# Side-chain swaps in a minibinder for NAD(P)H-hydrate dehydratase

The starting design was an 89-residue minibinder modelled against a bacterial NAD(P)H-hydrate dehydratase. All structures and outcomes here came from computation, not from experiments.

Target sequence: MGPGLGLHRYELVKTCLQSKWPLVLDADALTLLAEHSAECESLLKARESTPTVLTPHPKEAARLLGTSVEEVESDRFAAVQKLSERFHCYLVLKGKGTCIRGPKGPTFVISQGDSGLAKGGSGDLLSGILGAILLQGMTAQQAILLSVYLHGRASELLTQRTGTARSSLPSEIACELSTALKELEP

Starting binder: GSLFKTAALKVEVYSDDGAVSVVFVSPNFEEYLEKQLEFYEKFKEIQNSDDDEDDIEELLELLEEQEEFLEKYNGSGEPFAPVIVLNFP

The two are predicted to dock like this:
């Protein structure tokens, strides 16, 4: 991330934090959040009931907390609690047994998924699924749980079809989303 | 209860009694999901653009387009609204 791009990207992040729309922040947006944490904590608190979802992997979560990856991994429940309370947002801490917590309430663990999700671009796909589903006729908590479930289940379905998770590509996982969704329908 | 309610109970969401009730209000999930993922690709283009002078204006235009698409799903239950995704991939 270059200095000039970082300044422009942060202005976009800040503008979106001040908007009325639900917001999903991942990848380099989380890096910018960490670099500007005091201002962003204030902006996030001002959003009150408008949902914001952060989807860090452990390294990104450690950066946001100002701690090590090892500390995050030693107690993932503590990490999501600290983050959700500090930033007043919904947290999706990615990993084996993805942890989900809102600014209040319990922590959930979604067990669906396999090593096919470890490939590059998998987090990008999850962000897109969240963008498609958040607050679309359901609560933020319901939408996040469904999105993480569908993402993980789609990878499992692809693995069942191909016989291996080693070669799974995010575009192939996306093709299984409708099948995963249909499993939930009457 | 609905199949979604029953399926969520069977599909390993670890909380209290494991029950998660999910209500889908979209009559055509495949078309809906495909279109929403197209909006997501456009969001990615805006946030990774070399010409960042117009990024905010382009974002607002895209949100308006997304809102127009979502209007056909409004009219029952929770409202549908645009969602901004920032990840700078």
């Amino acid at each position: 991330m270059g200095p000039g791009l970082g300044l422009h990207r942060y202005e976009l992040v800040k503008t979106c934090l001040q908007s009325k729309w639900p917001l999903v922040l991942d990848a380099d947006a989380l890096t910018l959040l960490a670099e500007h944490s005091a201002e962003c904590e204030s902006l996030l608190k001002a959003r009150e009931s408008t949902p914001t979802v952060l989807t860090p992997h452990p390294k990104e979560a450690a950066r946001l907390l100002g701690t090590s990856v090892e500390e995050v991994e030693s107690d993932r429940f503590a990490a999501v609690q600290k983050l959700s309370e500090r930033f007043h947002c919904y947290l999706v801490l990615k990993g084996k047994g993805t942890c989900i917590r809102g600014p209040k309430g319990p922590t959930f663990v979604i067990s669906q998924g396999d090593s096919g999700l470890a490939k590059g671009g998998s987090g990008d796909l999850l962000s897109g699924i969240l963008g498609a589903i958040l607050l679309q006729g359901m609560t933020a908590q319901q939408a996040i749980l469904l999105s993480v479930y569908l993402h993980g289940r789609a990878s499992e379905l692809l693995t069942q079809r191909t016989g291996t998770a080693r070669s799974s590509l995010p575009s192939e996982i996306a093709c299984e989303l409708s099948t995963a969704l249909k499993e939930l329908e009457p | 209860g609905s199949l979604f309610k029953t399926a969520a109970l069977k599909v390993e969401v670890y909380s209290d009694d494991g029950a998660v009730s999910v209500v889908f209000v979209s009559p055509n999930f495949e078309e809906y999901l495909e279109k929403q993922l197209e909006f997501y690709e456009k969001f990615k283009e805006i946030q990774n653009s070399d010409d960042d002078e117009d990024d905010i204006e382009e974002l607002l235009e895209l949100l308006e387009e997304q809102e127009e698409f979502l209007e056909k799903y409004n009219g029952s239950g929770e409202p549908f609204a645009p969602v901004i995704v920032l990840n700078f991939p």

The binder's last strand ran alongside a target strand, with binder Ile84 and Leu86 making backbone hydrogen bonds to target Pro22, Val24 and Asp26. Its first helix lay against the target's helices, bringing binder Tyr40 and Lys44 to target Asp124. Its second helix touched target Trp21, and its first strand reached target Ile110 and Tyr149.

## E12V + V13T + I84L

The design with E12V + V13T + I84L ranked about level with the start, which remained the parent sequence, the base for further swaps. Binder position 12 only grazed the target either way. Binder Thr13 lost valine's packing against target Ile110 and Leu145, while Leu84 kept the strand pairing but lost target Leu23. These losses do not explain the unchanged rank.

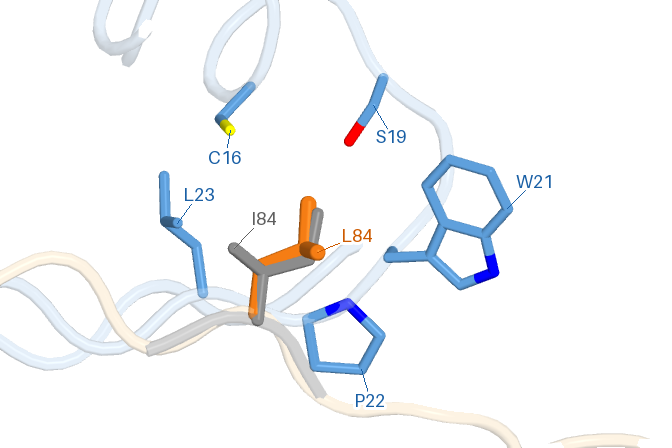
I84L beside target Cys16, Trp21 and Leu23, with the old side chain gray, the new one orange and target residues blue. Here and below, any dashes link polar atoms that lie close in one sampled model; some don't hold up in repeat predictions, and the text doesn't count them.

## L86T

Predicted binding was weaker with L86T. In the binder's last strand, leucine had nestled among target Leu12, Val13, Cys16, Leu23 and Leu25. The new design could not be placed reliably, perhaps because threonine is too short and polar for that greasy pocket.

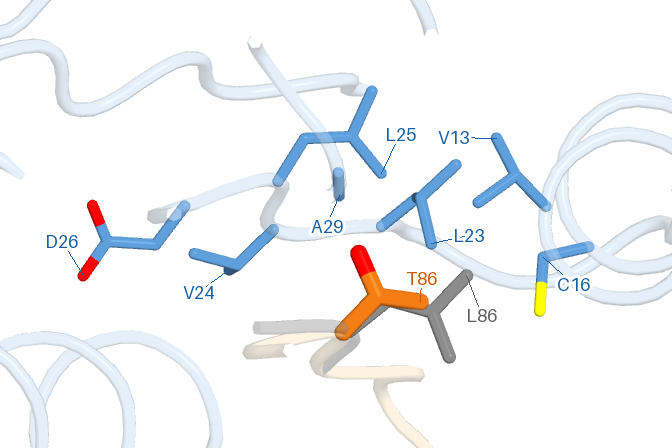
L86T among target Val13, Cys16, Leu23 and Leu25.

## Y32F

Y32F brought a predicted gain and entered the parent sequence. Removing the hydroxyl from this first-helix residue cost hydrogen bonds to target Gln136 and the backbone of target Ala132, but the ring still rested on Gln136. Those bonds may not have repaid the cost of taking a hydroxyl out of water.

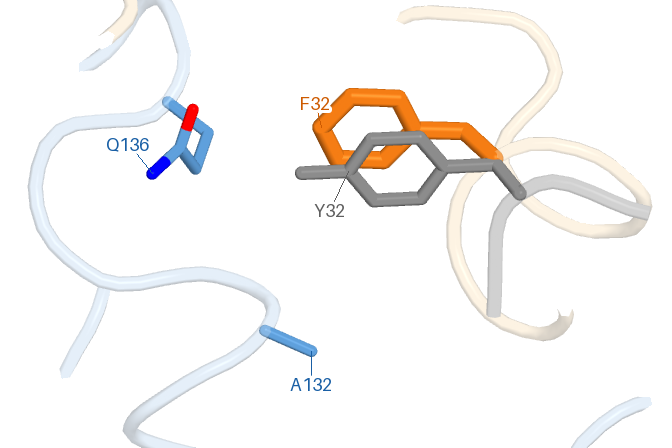
Y32F with target Ala132 and Gln136.

## L70M

With L70M, in the binder's second helix, computed binding went down. Leucine and methionine both merely brushed target Gln136, so direct contacts offer little explanation.

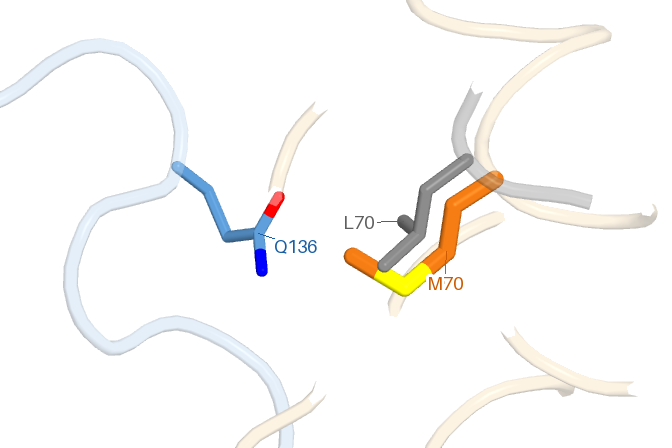
L70M near target Gln136.

## Y40G

The Y40G design ranked lower. Tyrosine had reached from the first helix to cover target Asp124, Ser127 and Gly128, hydrogen bonding to both the side chain and backbone of Asp124. Glycine made no lasting contact, and its flexibility may also have loosened the helix.

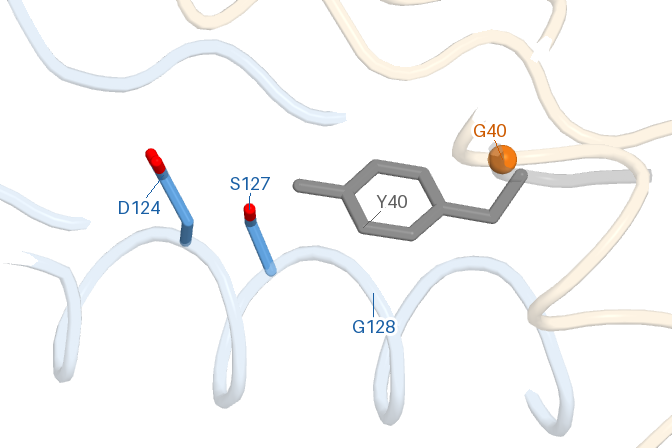
Y40G opposite target Asp124, Ser127 and Gly128.

## Y14I + P82W

Together, Y14I + P82W produced a large predicted loss. Both sat in binder loops, where Tyr14 had leaned on target Val109 and Pro82 on target Trp21. No dependable model of the complex emerged. A bulky tryptophan might have disturbed the approach to the binder's last strand, but either swap could have been responsible.

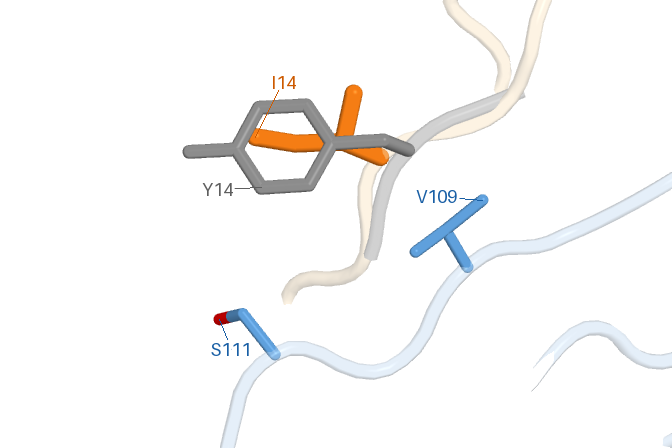
Y14I near target Val109 and Ser111.

## V23E

Predicted affinity was higher with V23E, which joined Y32F in the parent sequence. Valine in the binder's second strand had scarcely reached target Gln142, whereas glutamate hydrogen bonded to it through its own backbone. Binder Asp16 also gained a backbone pairing with target Thr107. This suggests a shift in how the binder sat more than a direct use of the new charge.

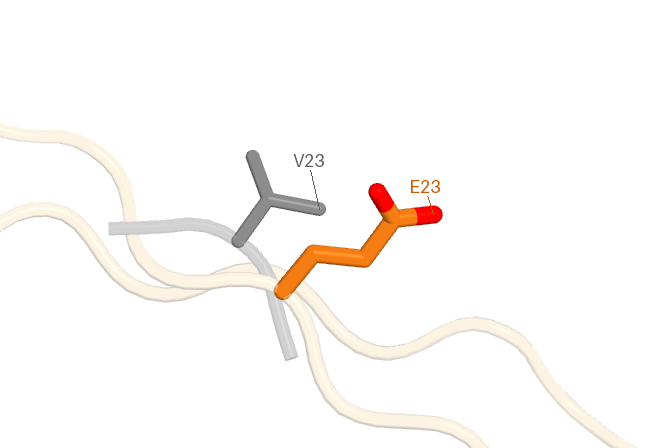
V23E, with no target residue close enough to be drawn.

## F88I

Swapping in F88I weakened predicted binding. At the end of the binder's last strand, phenylalanine had touched target Arg9, Leu12, Val13, Asp28, Ala29 and Leu32. Isoleucine kept the backbone bond to Asp28 but fell short of target Leu12, Val13 and Leu32, probably leaving that hydrophobic patch less well covered.

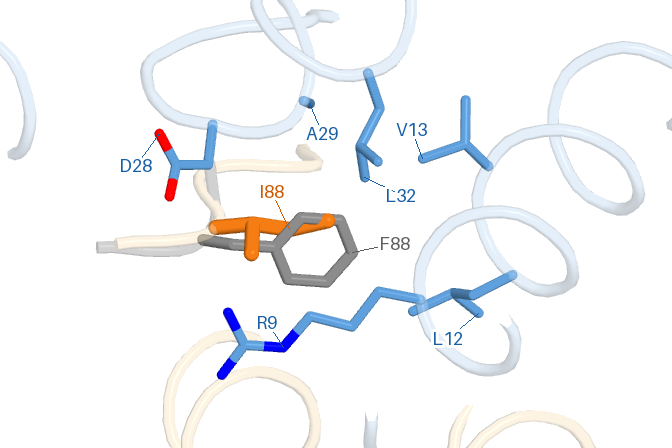
F88I among target Arg9, Leu12, Val13, Asp28 and Leu32.

## D55Y

D55Y, in the second helix, ranked below the parent sequence. Aspartate had lain against target His8 and hydrogen bonded to it, while tyrosine bonded to that residue's backbone and leaned on target Leu12. The pairing of binder Asp16 with target Thr107 also disappeared, which may have contributed.

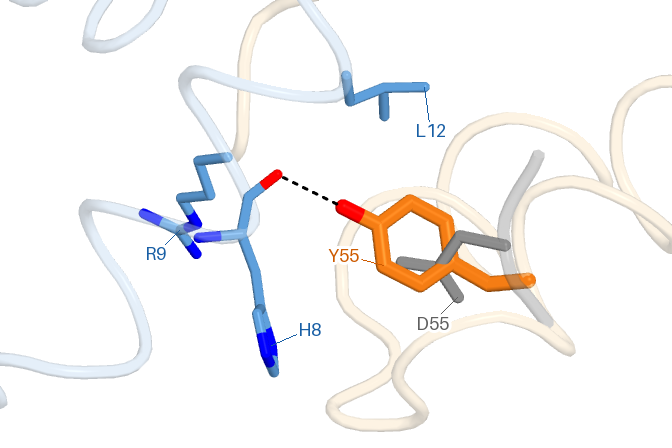
D55Y beside target His8, Arg9 and Leu12.

## L70I

L70I gave a predicted loss. Isoleucine skimmed target Gln136 just as leucine had, leaving the result unexplained by contacts.

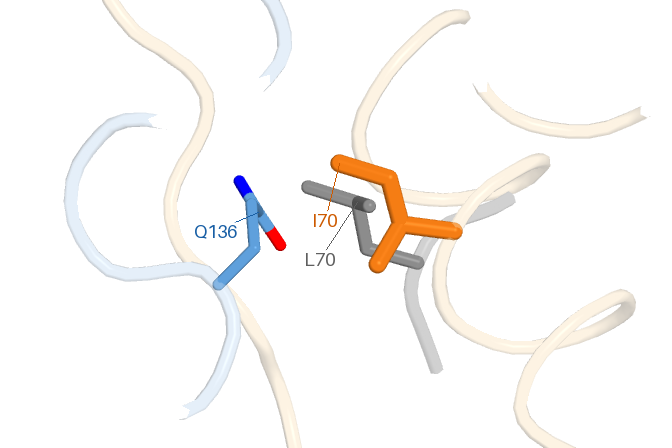
L70I near target Gln136.

## L70S

Computed binding also went down with L70S, and serine had no consistent contact with the target. Since methionine, isoleucine and serine all trailed leucine, its particular shape may have helped seat the binder's second helix.

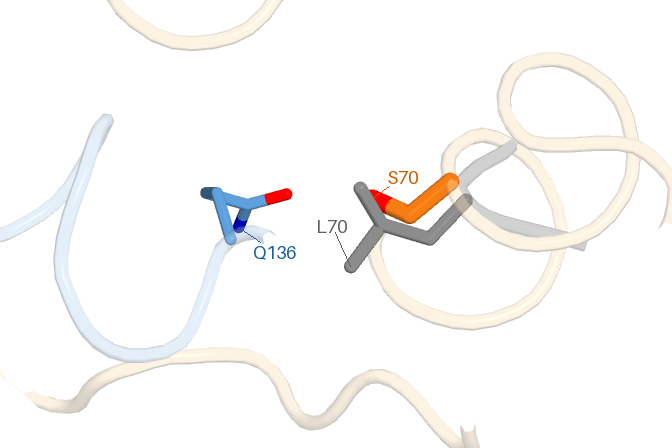
L70S near target Gln136.

## Y40L + F80S

The design carrying Y40L + F80S ranked far lower, and its position on the target was uncertain. Leucine could not supply tyrosine's hydrogen bonds to target Asp124, and serine lacked the ring that binder loop residue Phe80 had laid on target Gln136. The loss fitted the Y40G result, although the two swaps' shares could not be separated.

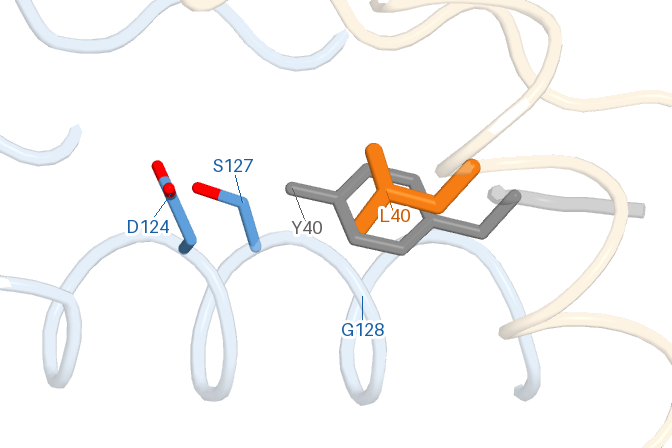
Y40L opposite target Asp124, Ser127 and Gly128.

## D16E + Q36G + F88I

Predicted binding was far stronger with D16E + Q36G + F88I, and all three passed into the parent sequence. In its loop, binder Glu16 kept the hydrogen bonds to target Thr107 and added packing against target Pro106. Binder Gly36 gave up glutamine's hold on target Ala132, while Ile88 again missed target Leu12, Val13 and Leu32.

Elsewhere, binder Ser26 gained a hydrogen bond to target Gln136, and binder Phe32 reached target Leu135. Removing a side chain may have let the first helix settle differently, but no single swap can take the credit. F88I alone had been a predicted loss, so its companions either outweighed it or changed its effect.

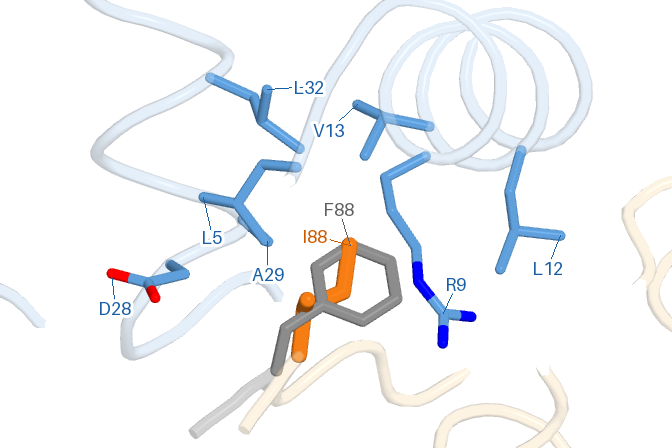
F88I with target Arg9, Asp28, Ala29 and their neighbours.

## Q47V + I56E

Q47V + I56E ranked higher, and both were carried forward. In the first helix, Val47 kept glutamine's hydrogen bond to target Arg9, which used the binder's backbone. In the second, Glu56 only grazed target Thr15, much as isoleucine had. Binder Asn87 gained a hydrogen bond to target Asp26, but contacts at the swapped positions do not account for the predicted gain.

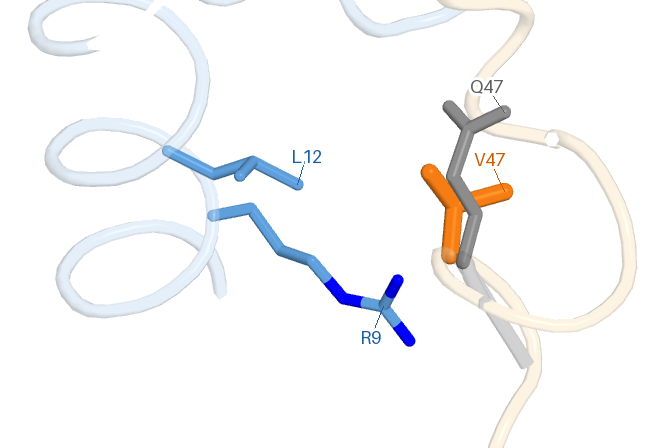
Q47V beside target Arg9 and Leu12.

## P27V

P27V left computed binding essentially unchanged and was not kept. Unlike proline, valine has a backbone NH, and this loop position now made a backbone hydrogen bond to target Gln136. Binder Ser26 lost its bond to the same residue, so the changes may have cancelled.

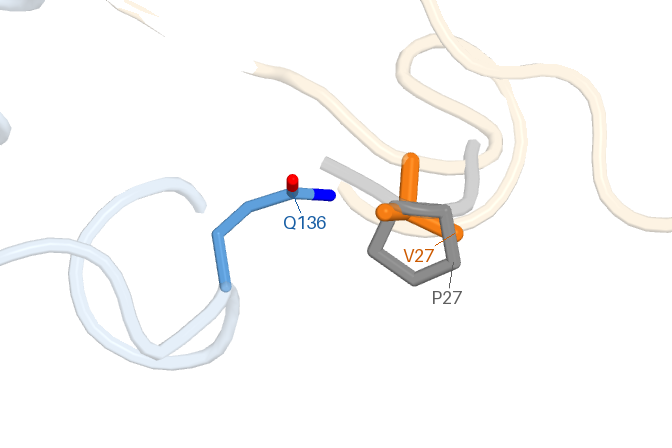
P27V near target Gln136.

## L33F

Predicted affinity was lower with L33F, in the first helix. Phenylalanine kept leucine's contact with target Leu177 and added target Ile129 and Ala132. Extra packing does not explain a loss, though the ring may have crowded the space between helices.

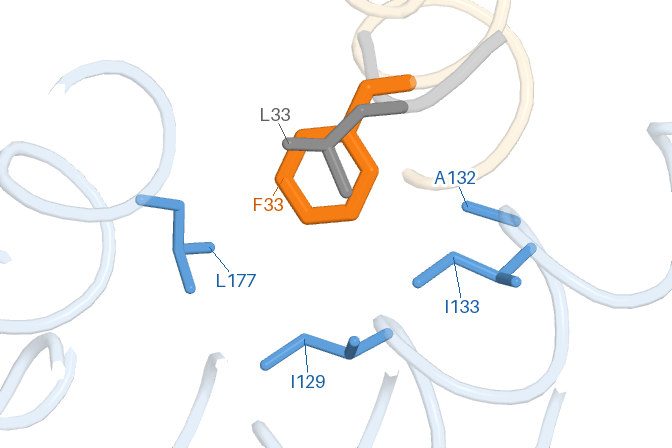
L33F among target Ile129, Ala132 and Leu177.

## I84L

On its own, I84L ranked lower. Leucine preserved the strand pairing and the packing against target Cys16, Trp21 and Leu23, so the contacts reveal no cause. Isoleucine's branched side chain generally suits strands better, an advantage that other differences may have masked in the earlier triple swap.

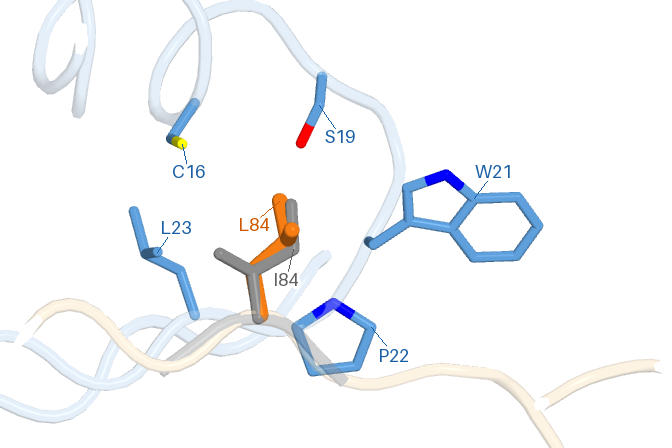
I84L with target Cys16, Trp21 and Leu23.

## V22F

V22F, in the second strand, led to a predicted loss. The ring retained valine's contact with target Leu145 and added target Gln142, but binder Glu23 and Phe24 lost their own contacts with Gln142. The larger side chain may have displaced its neighbours.

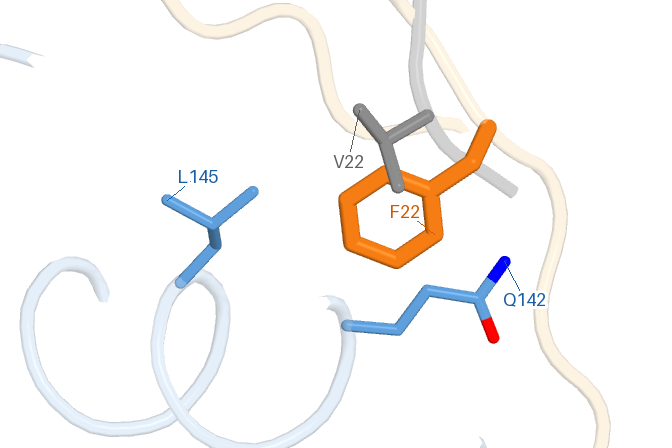
V22F beside target Gln142 and Leu145.

## What this target wants from a binder

The best design combined D16E + V23E + Y32F + Q36G + Q47V + I56E + F88I. It ranked far higher than the start, and its interface was predicted with confidence.

Final binder: GSLFKTAALKVEVYSEDGAVSVEFVSPNFEEFLEKGLEFYEKFKEIVNSDDDEDDEEELLELLEEQEEFLEKYNGSGEPFAPVIVLNIP

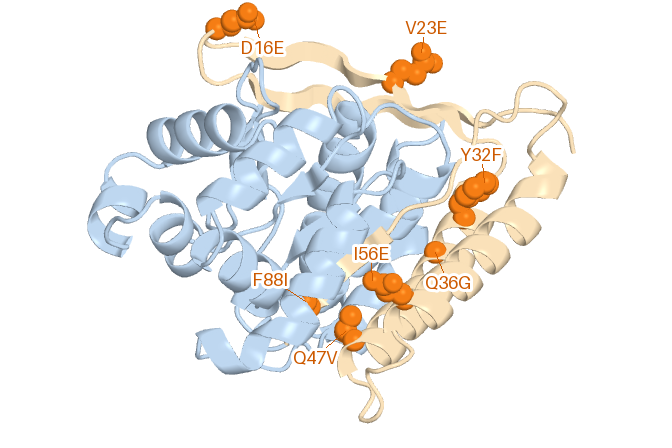
The final complex, with the target pale blue, the binder pale orange and side chains that differ from the start as orange spheres.

The predictions favor a binder strand paired with the target's backbone from Pro22 to Asp28, with isoleucine at binder position 84 and leucine at 86 facing the hydrophobic surface around target Cys16 and Leu23. They also favor tyrosine at binder position 40, offering both a ring and a hydroxyl to target Asp124, beside the salt bridge from binder Lys44.

Around target Leu135, the preferred binder residues were phenylalanine at 32 and leucine at 70, both packed against it in the final complex. Glutamate outranked valine at binder position 23. Binder Glu16, Gly36 and Ile88 were supported only as a group, as were Val47 and Glu56.

The predictions argue against a small polar residue at binder position 86, against stripping the side chain from 40, and against F88I alone. They also discourage the aromatic swaps tried at binder positions 22, 33 and 55, each of which made new contacts yet lowered predicted affinity.